The target was a DUF4440 domain-containing protein.

Target sequence: MLACAAFCLQADAAEPTLEATIVALDAKAFDAFNHCADAGRLQEHASYFARDVEFYHDQGGVTWNRDAMLANTQQHVCGKFRREIVAGSQRVYPIQDFGAIEQGSHRFCQFDTGSCDGLADFTIIWKQSPAGWHMTRVLSYGHRANK

Starting binder: GMTLKEARDLSKELIEKLKKAAENGSEKAEELAEQLEEVLEEIEEFMEEVGDGEDGEMEIDENNVEKVDNKDLRRITRKFKKVLYKTIFLLFMP

The predicted pose of the binder on its target:
């Protein structure tokens, strides 16, 4: 009998979980970050952030908006470092009627040596709107050497 | 890469930022500020030895230290890169 198969084919297997959605968005945003020395890629990275995003860095302090974040990234990071997620570290939680919390760990690697010496924990507040998902608050903390 | 003048100027800027972080209780920032001050002194001493006309054309290749031909400049570049990268990790990486 094929009734179960036909019913299962109507099941919406195309809807990703919230976790899968946020993990994919993070990956796209930071793929752009990791190539931000290339034309257009810094602006692509920027498109994942609200204009008034705030970055809270436990050692570096607060960056108060997207423009300041991009200036710092362009000046100090592009072409020198890349960011990668620690595999298995990401956790995603809904925020009722707003968006999502993403938590995880990330490390930082140098392009010239391939060495990944920096490590930190992070929390990102994502907002969902008709225009898509955007990061509104980014917390990066516990900066330490990567063993 | 960057020029020696650019490395000197960046060092002065980053020392200021590190000292502010140290005032707010960052022991790591205090340590890096001291290390970067030491490197800045070495950069300035090297620039003084080689004279104004040559220091503006000399590049440190913080991405590839081994391409630097001058032995003393190569040593300074290695020290600079080490402290610079730790400073960037501390202050600017997300």
């Amino acid at each position: 009998m094929l009734a179960c198969a036909a019913f299962c084919l109507q099941a919406d297997a195309a809807e990703p979980t919230l976790e899968a959605t946020i993990v994919a968005l993070d990956a796209k945003a930071f793929d752009a970050f990791n190539h931000c020395a290339d034309a257009g890629r810094l602006q692509e990275h920027a498109s994942y952030f609200a204009r008034d995003v705030e970055f809270y860095h436990d050692q570096g302090g607060v960056t108060w908006n997207r423009d300041a974040m991009l200036a710092n990234t362009q000046q100090h990071v592009c072409g020198k470092f890349r960011r990668e997620i620690v595999a298995g570290s990401q956790r995603v939680y809904p925020i009722q009627d707003f968006g999502a919390i993403e938590q995880g760990s990330h490390r930082f690697c140098q392009f010239d040596t391939g060495s990944c010496d920096g490590l930190a924990d992070f929390t990102i507040i994502w907002k969902q709107s008709p225009a898509g998902w955007h990061m509104t608050r980014v917390l990066s903390y516990g900066h330490r050497a990567n063993k | 890469g960057m020029t020696l003048k650019e490395a000197r100027d960046l060092s002065k800027e980053l020392i200021e930022k590190l000292k502010k972080a140290a005032e707010n209780g960052s022991e790591k920032a205090e340590e890096l500020a001291e290390q970067l001050e030491e490197v800045l002194e070495e950069i300035e001493e090297f620039m003084e030895e080689v004279g104004d006309g040559e220091d503006g054309e000399m590049e440190i290749d913080e991405n590839n230290v081994e391409k630097v031909d001058n032995k003393d400049l190569r040593r300074i570049t290695r020290k600079f890169k080490k402290v610079l990268y730790k400073t960037i990790f501390l202050l600017f990486m997300p």

All structures and binding effects described here were computed, and would need experiments to confirm them.

The first variant was F92Y/P94Y. Binder Phe92, at the end of helix 3, lay against target Asn72 and His76, while the terminal Pro94 touched target Phe33 and Phe108 and made backbone hydrogen bonds to His106 and Ser140. The pair was predicted to benefit binding and became the template, the design on which further substitutions were made. Tyr92 kept the same neighbours. Tyr94 kept the proline's contacts, reached target Phe30, His45, Phe49, Phe55 and Met69, and hydrogen-bonded to His45 and, through the backbone, His143. Filling this largely aromatic pocket probably helped, although neither substitution was tested alone.

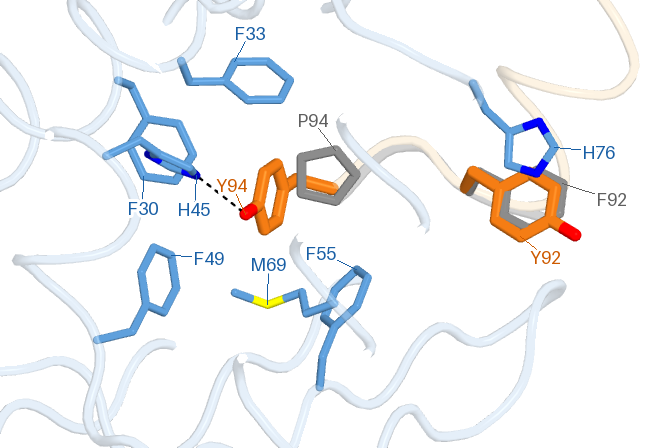
F92Y/P94Y, with old side chains in gray, new ones in orange, and target residues including Phe30, His45, Phe55 and His76 in blue. The close-ups each come from a single predicted structure, whose polar contacts are dashed; the text goes by what most predictions agree on, which may be fewer bonds.

Y92N/M93D replaced Tyr92, which rested on target Asn72 and His76, and Met93, which lay among target Phe33, Val77, Phe81 and Phe108. The prediction was far worse binding, and the template was kept. The variant could not be placed reliably on the target. Losing a ring and bringing a charge into hydrophobic surroundings could both have contributed.

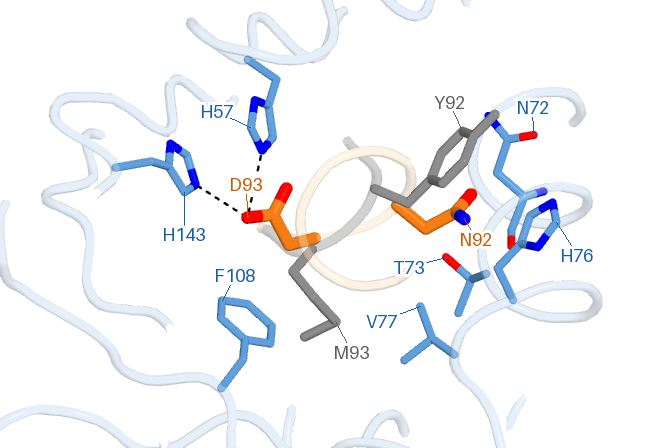
Y92N/M93D with target residues including Asn72, His76, Val77 and Phe108.

E62L removed a binder loop glutamate that formed a salt bridge with target Lys80. The result was a tighter predicted binder than the template, and it was carried forward. Leu62 only grazed target Asp112. Binder Phe89 gained contact with target Leu119, while Tyr94 lost its contact with target Met69 and its backbone hydrogen bond to Ser140. These shifts did not readily explain the gain.

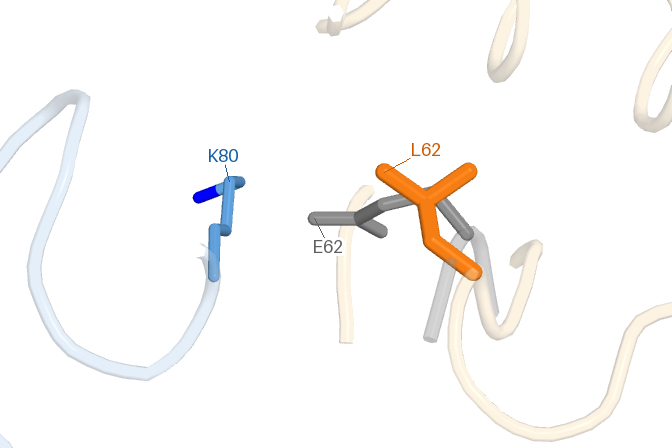
E62L beside target Lys80.

L91I altered a helix 3 leucine that leaned on target Gln59 and made a backbone hydrogen bond to His57. It left predicted binding about the same and was not adopted. Ile91 preserved both interactions, and binder Tyr94 regained its bond to target Ser140. The branching of this side chain appeared to matter little.

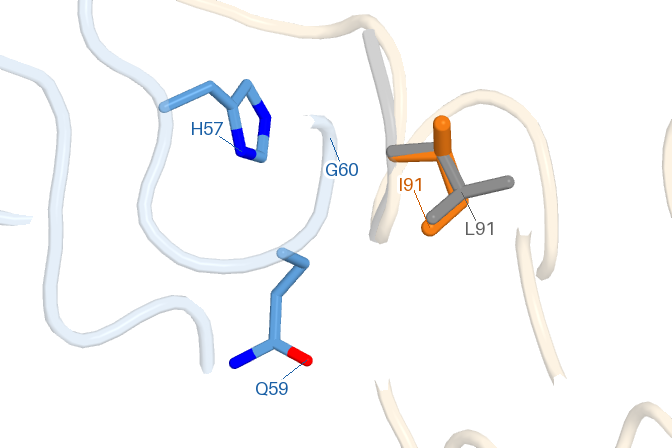
L91I with target His57, Gln59 and Gly60.

Y92K/Y94L exchanged binder Tyr92, next to target Asn72 and His76, and Tyr94, in the phenylalanine-lined pocket by target His45. The computed verdict was strongly detrimental, so the template stood. No dependable binding geometry emerged. Leucine has neither tyrosine's reach nor its hydroxyl, and lysine offers no flat ring for packing, so either substitution might have been responsible.

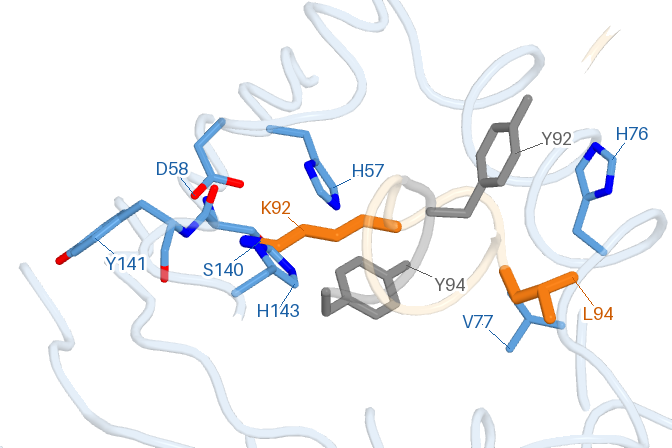
Y92K/Y94L laid onto the template's pose, with target residues including His57, His76, Ser140 and His143.

M93Q changed only the methionine that touched target Phe33, Val77, Phe81 and Phe108 and made backbone hydrogen bonds to His57 and His143. The predicted outlook for binding was strongly negative, and the variant was dropped. Gln93 retained target His57, Phe81 and Phe108 but lost the others, and binder Phe89 lost contact with target Leu119 and Arg144. Glutamine is about as long as methionine, so it may have carried a polar amide too far into a hydrophobic site.

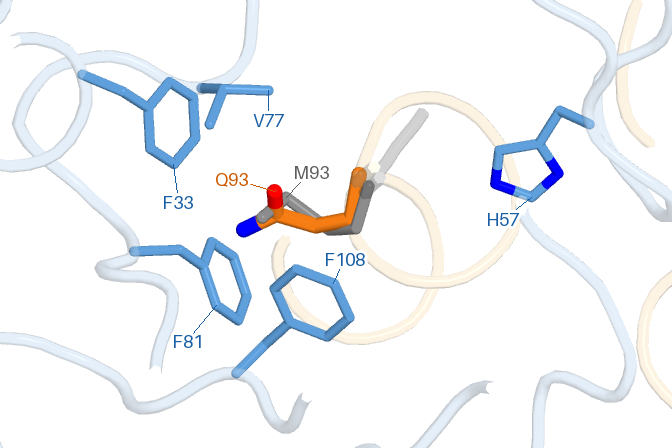
M93Q with target Phe33, His57, Val77, Phe81 and Phe108.

K81Q/F89K involved binder Lys81, salt-bridged to target Asp112, and binder Phe89, which sat against target Phe108, Gly118, Leu119, His143 and Arg144. Applied to the template, the pair was predicted to be highly detrimental to binding and was not kept. The modelled complex was too uncertain to assign contacts. Glutamine cannot form the salt bridge, and lysine would put a positive charge near target Phe108 and Arg144, both plausible costs.

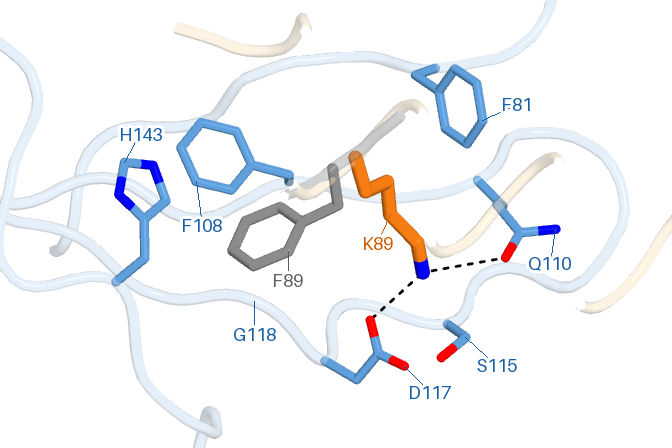
F89K with target residues including Phe81, Phe108, Gly118 and His143.

I88L changed a helix 3 isoleucine in contact with target His76, Lys80 and Phe81. The computed call was no real difference in binding, and Ile88 stayed. Leu88 met the same residues, suggesting that either aliphatic shape suited this patch. Binder Phe89 lost target Leu119, His143 and Arg144, while Tyr94 recovered its bond to target Ser140.

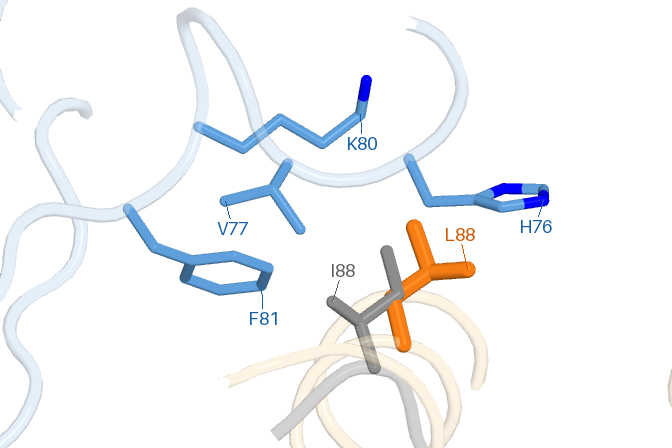
I88L with target His76, Val77, Lys80 and Phe81.

I88T/Y94E replaced that same isoleucine along with the tyrosine that filled the aromatic pocket and hydrogen-bonded to target His45. This variant was expected to bind far more loosely than the template and was set aside. It had no trustworthy placement on the target. Burying a carboxylate among phenylalanines was a likely penalty, though the smaller, more polar Thr88 may have added to it.

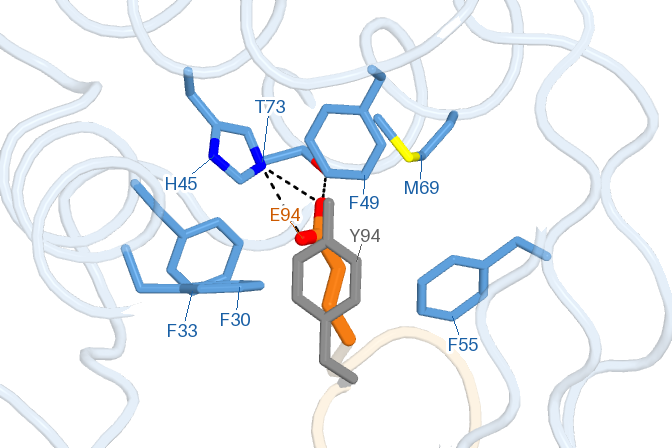
Y94E with target residues including Phe30, Phe33, His45, Phe49 and Phe55.

E13S/M93I combined a substitution at helix 1 Glu13, which just brushed target Gln75, with another at Met93 in its hydrophobic site. Together they left modelled binding essentially unchanged, and neither was retained. Ser13 made no lasting contact. Ile93 lost target Phe33 but kept Val77, Phe81, Phe108 and the backbone hydrogen bonds to His57 and His143, so a shorter, branched hydrophobe seemed acceptable.

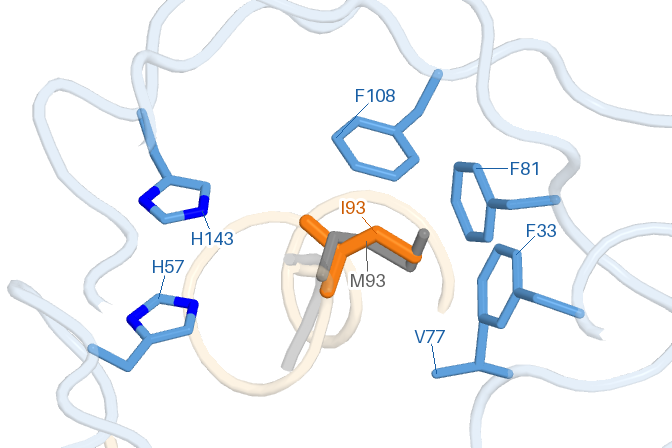
M93I with target Phe33, His57, Val77, Phe81, Phe108 and His143.

M93T again replaced the methionine lying against target Phe33, Val77, Phe81 and Phe108. The verdict was a large predicted benefit, and this variant became the template. Thr93 touched target Phe81 and Phe108 and kept the backbone hydrogen bond to His57, but not the one to His143. Binder Ile88 traded target Lys80 for Val77. Gln93 had shown the same partners as Thr93, so those contacts alone did not explain the gain. Possibly the compact threonine let neighbouring residues settle without burying a polar group as deeply as glutamine would.

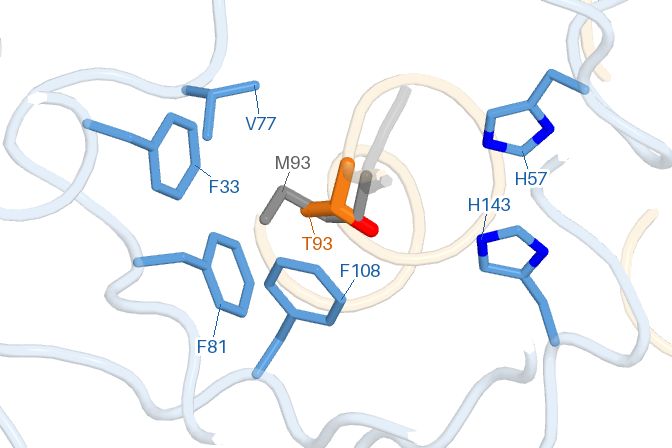
M93T with target Phe33, His57, Val77, Phe81, Phe108 and His143.

E48K/N63E altered binder Glu48 in helix 2 and Asn63 in a loop, neither in regular contact with the target. The predicted outlook for binding was neutral, and the template remained. Lys48 and Glu63 did not engage the target either, which probably explained why the charge changes had little effect.

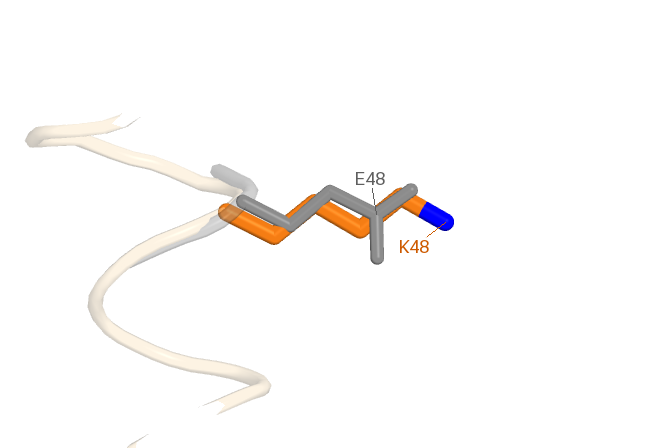
E48K, with no target residue near enough to draw.

N63E was then made alone, at the same loop asparagine outside the interface. It was predicted to be neutral for binding and was not carried forward. Glu63 again found no stable partner on the target, which argued against the previous pair having hidden opposing effects.

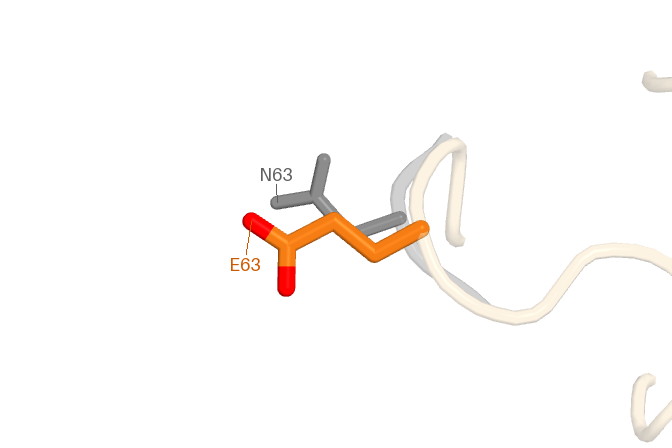
N63E, with no target residue in drawing range.

K19E/N63E paired that substitution with a charge reversal at binder Lys19 in helix 1, which also lacked a persistent target contact. The call was no difference in predicted binding, so the template was unchanged. Neither glutamate formed a lasting interaction with the target, presumably because both were too distant.

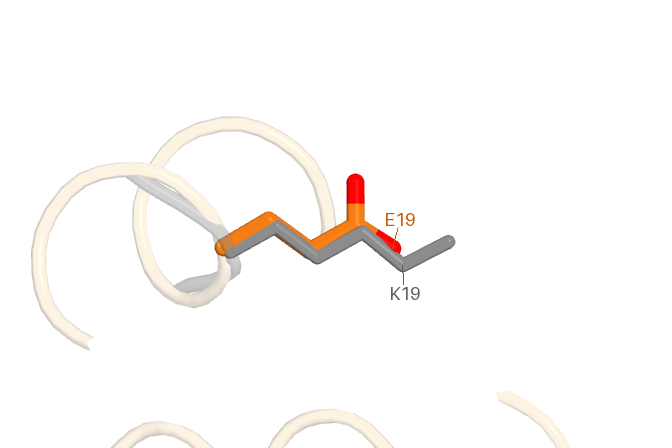
K19E, with no target residue close enough to show.

L91I was repeated on the template containing Thr93, where Leu91 still touched target Gln59 and hydrogen-bonded through the backbone to His57. The variant was modelled to bind about as tightly as the template, and leucine was kept. Ile91 reproduced both interactions, as might be expected of a similar-sized side chain on the same backbone.

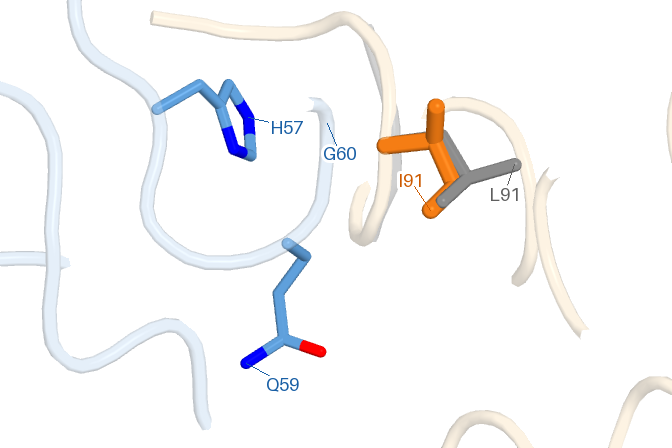
L91I beside target His57, Gln59 and Gly60.

K19E alone reversed the charge of the helix 1 lysine that had no regular partner on the target. It left computed binding about where it was and was not adopted. Glu19 also stayed out of the interface, suggesting that charge here mattered little.

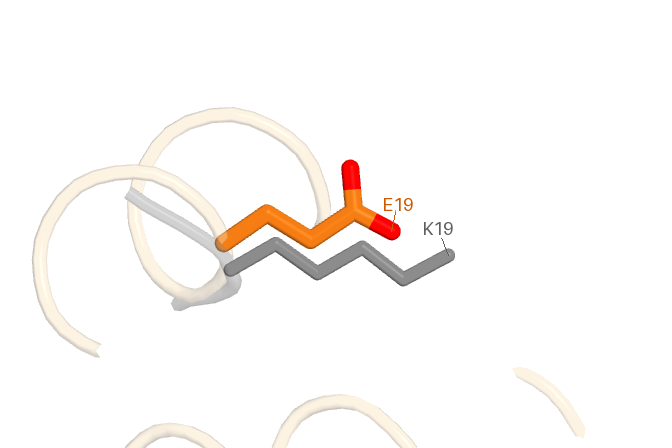
K19E, with no target residue near enough to appear.

The best design carried E62L/F92Y/M93T/P94Y and was predicted to bind far better than the starting binder, with a confidently modelled interface.

Final binder: GMTLKEARDLSKELIEKLKKAAENGSEKAEELAEQLEEVLEEIEEFMEEVGDGEDGEMEIDLNNVEKVDNKDLRRITRKFKKVLYKTIFLLYTY

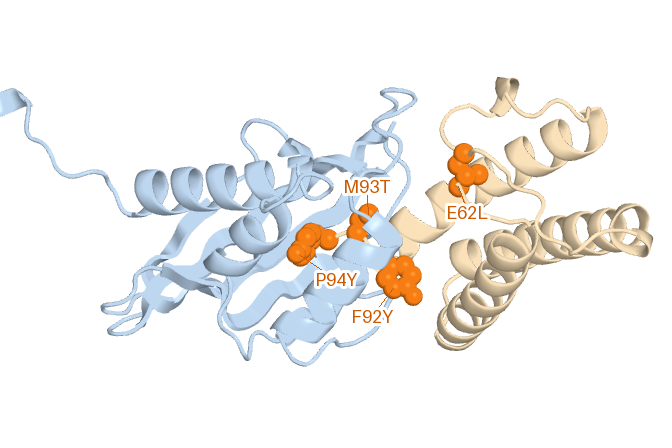
The whole final complex, with the target in pale blue, the binder in pale orange and the side chains that differ from the start as orange spheres.

The predictions favoured an interface carried by binder helix 3 and the short tail after it. They favoured Tyr94 in the pocket formed by target Phe30, Phe33, Phe49, Phe55 and Phe108, with a hydrogen bond to His45, together with an aromatic residue at binder position 92 against target Asn72 and His76. They also favoured keeping binder Phe89 against target Phe81 and Phe108, and binder Lys81 paired with target Asp112. All of these preferences came from double substitutions, so their individual weights remained unknown.

The clearest single preference was for compact threonine at binder position 93, ahead of methionine and probably isoleucine. Leucine and isoleucine served about equally at positions 88 and 91, and leucine was preferred to glutamate at 62 despite the lost salt bridge. Charge changes at 19, 48 and 63 offered no evident gain. The predictions argued against glutamine at 93 and, on the evidence of paired substitutions, against charged side chains at 89, 92, 93 and 94.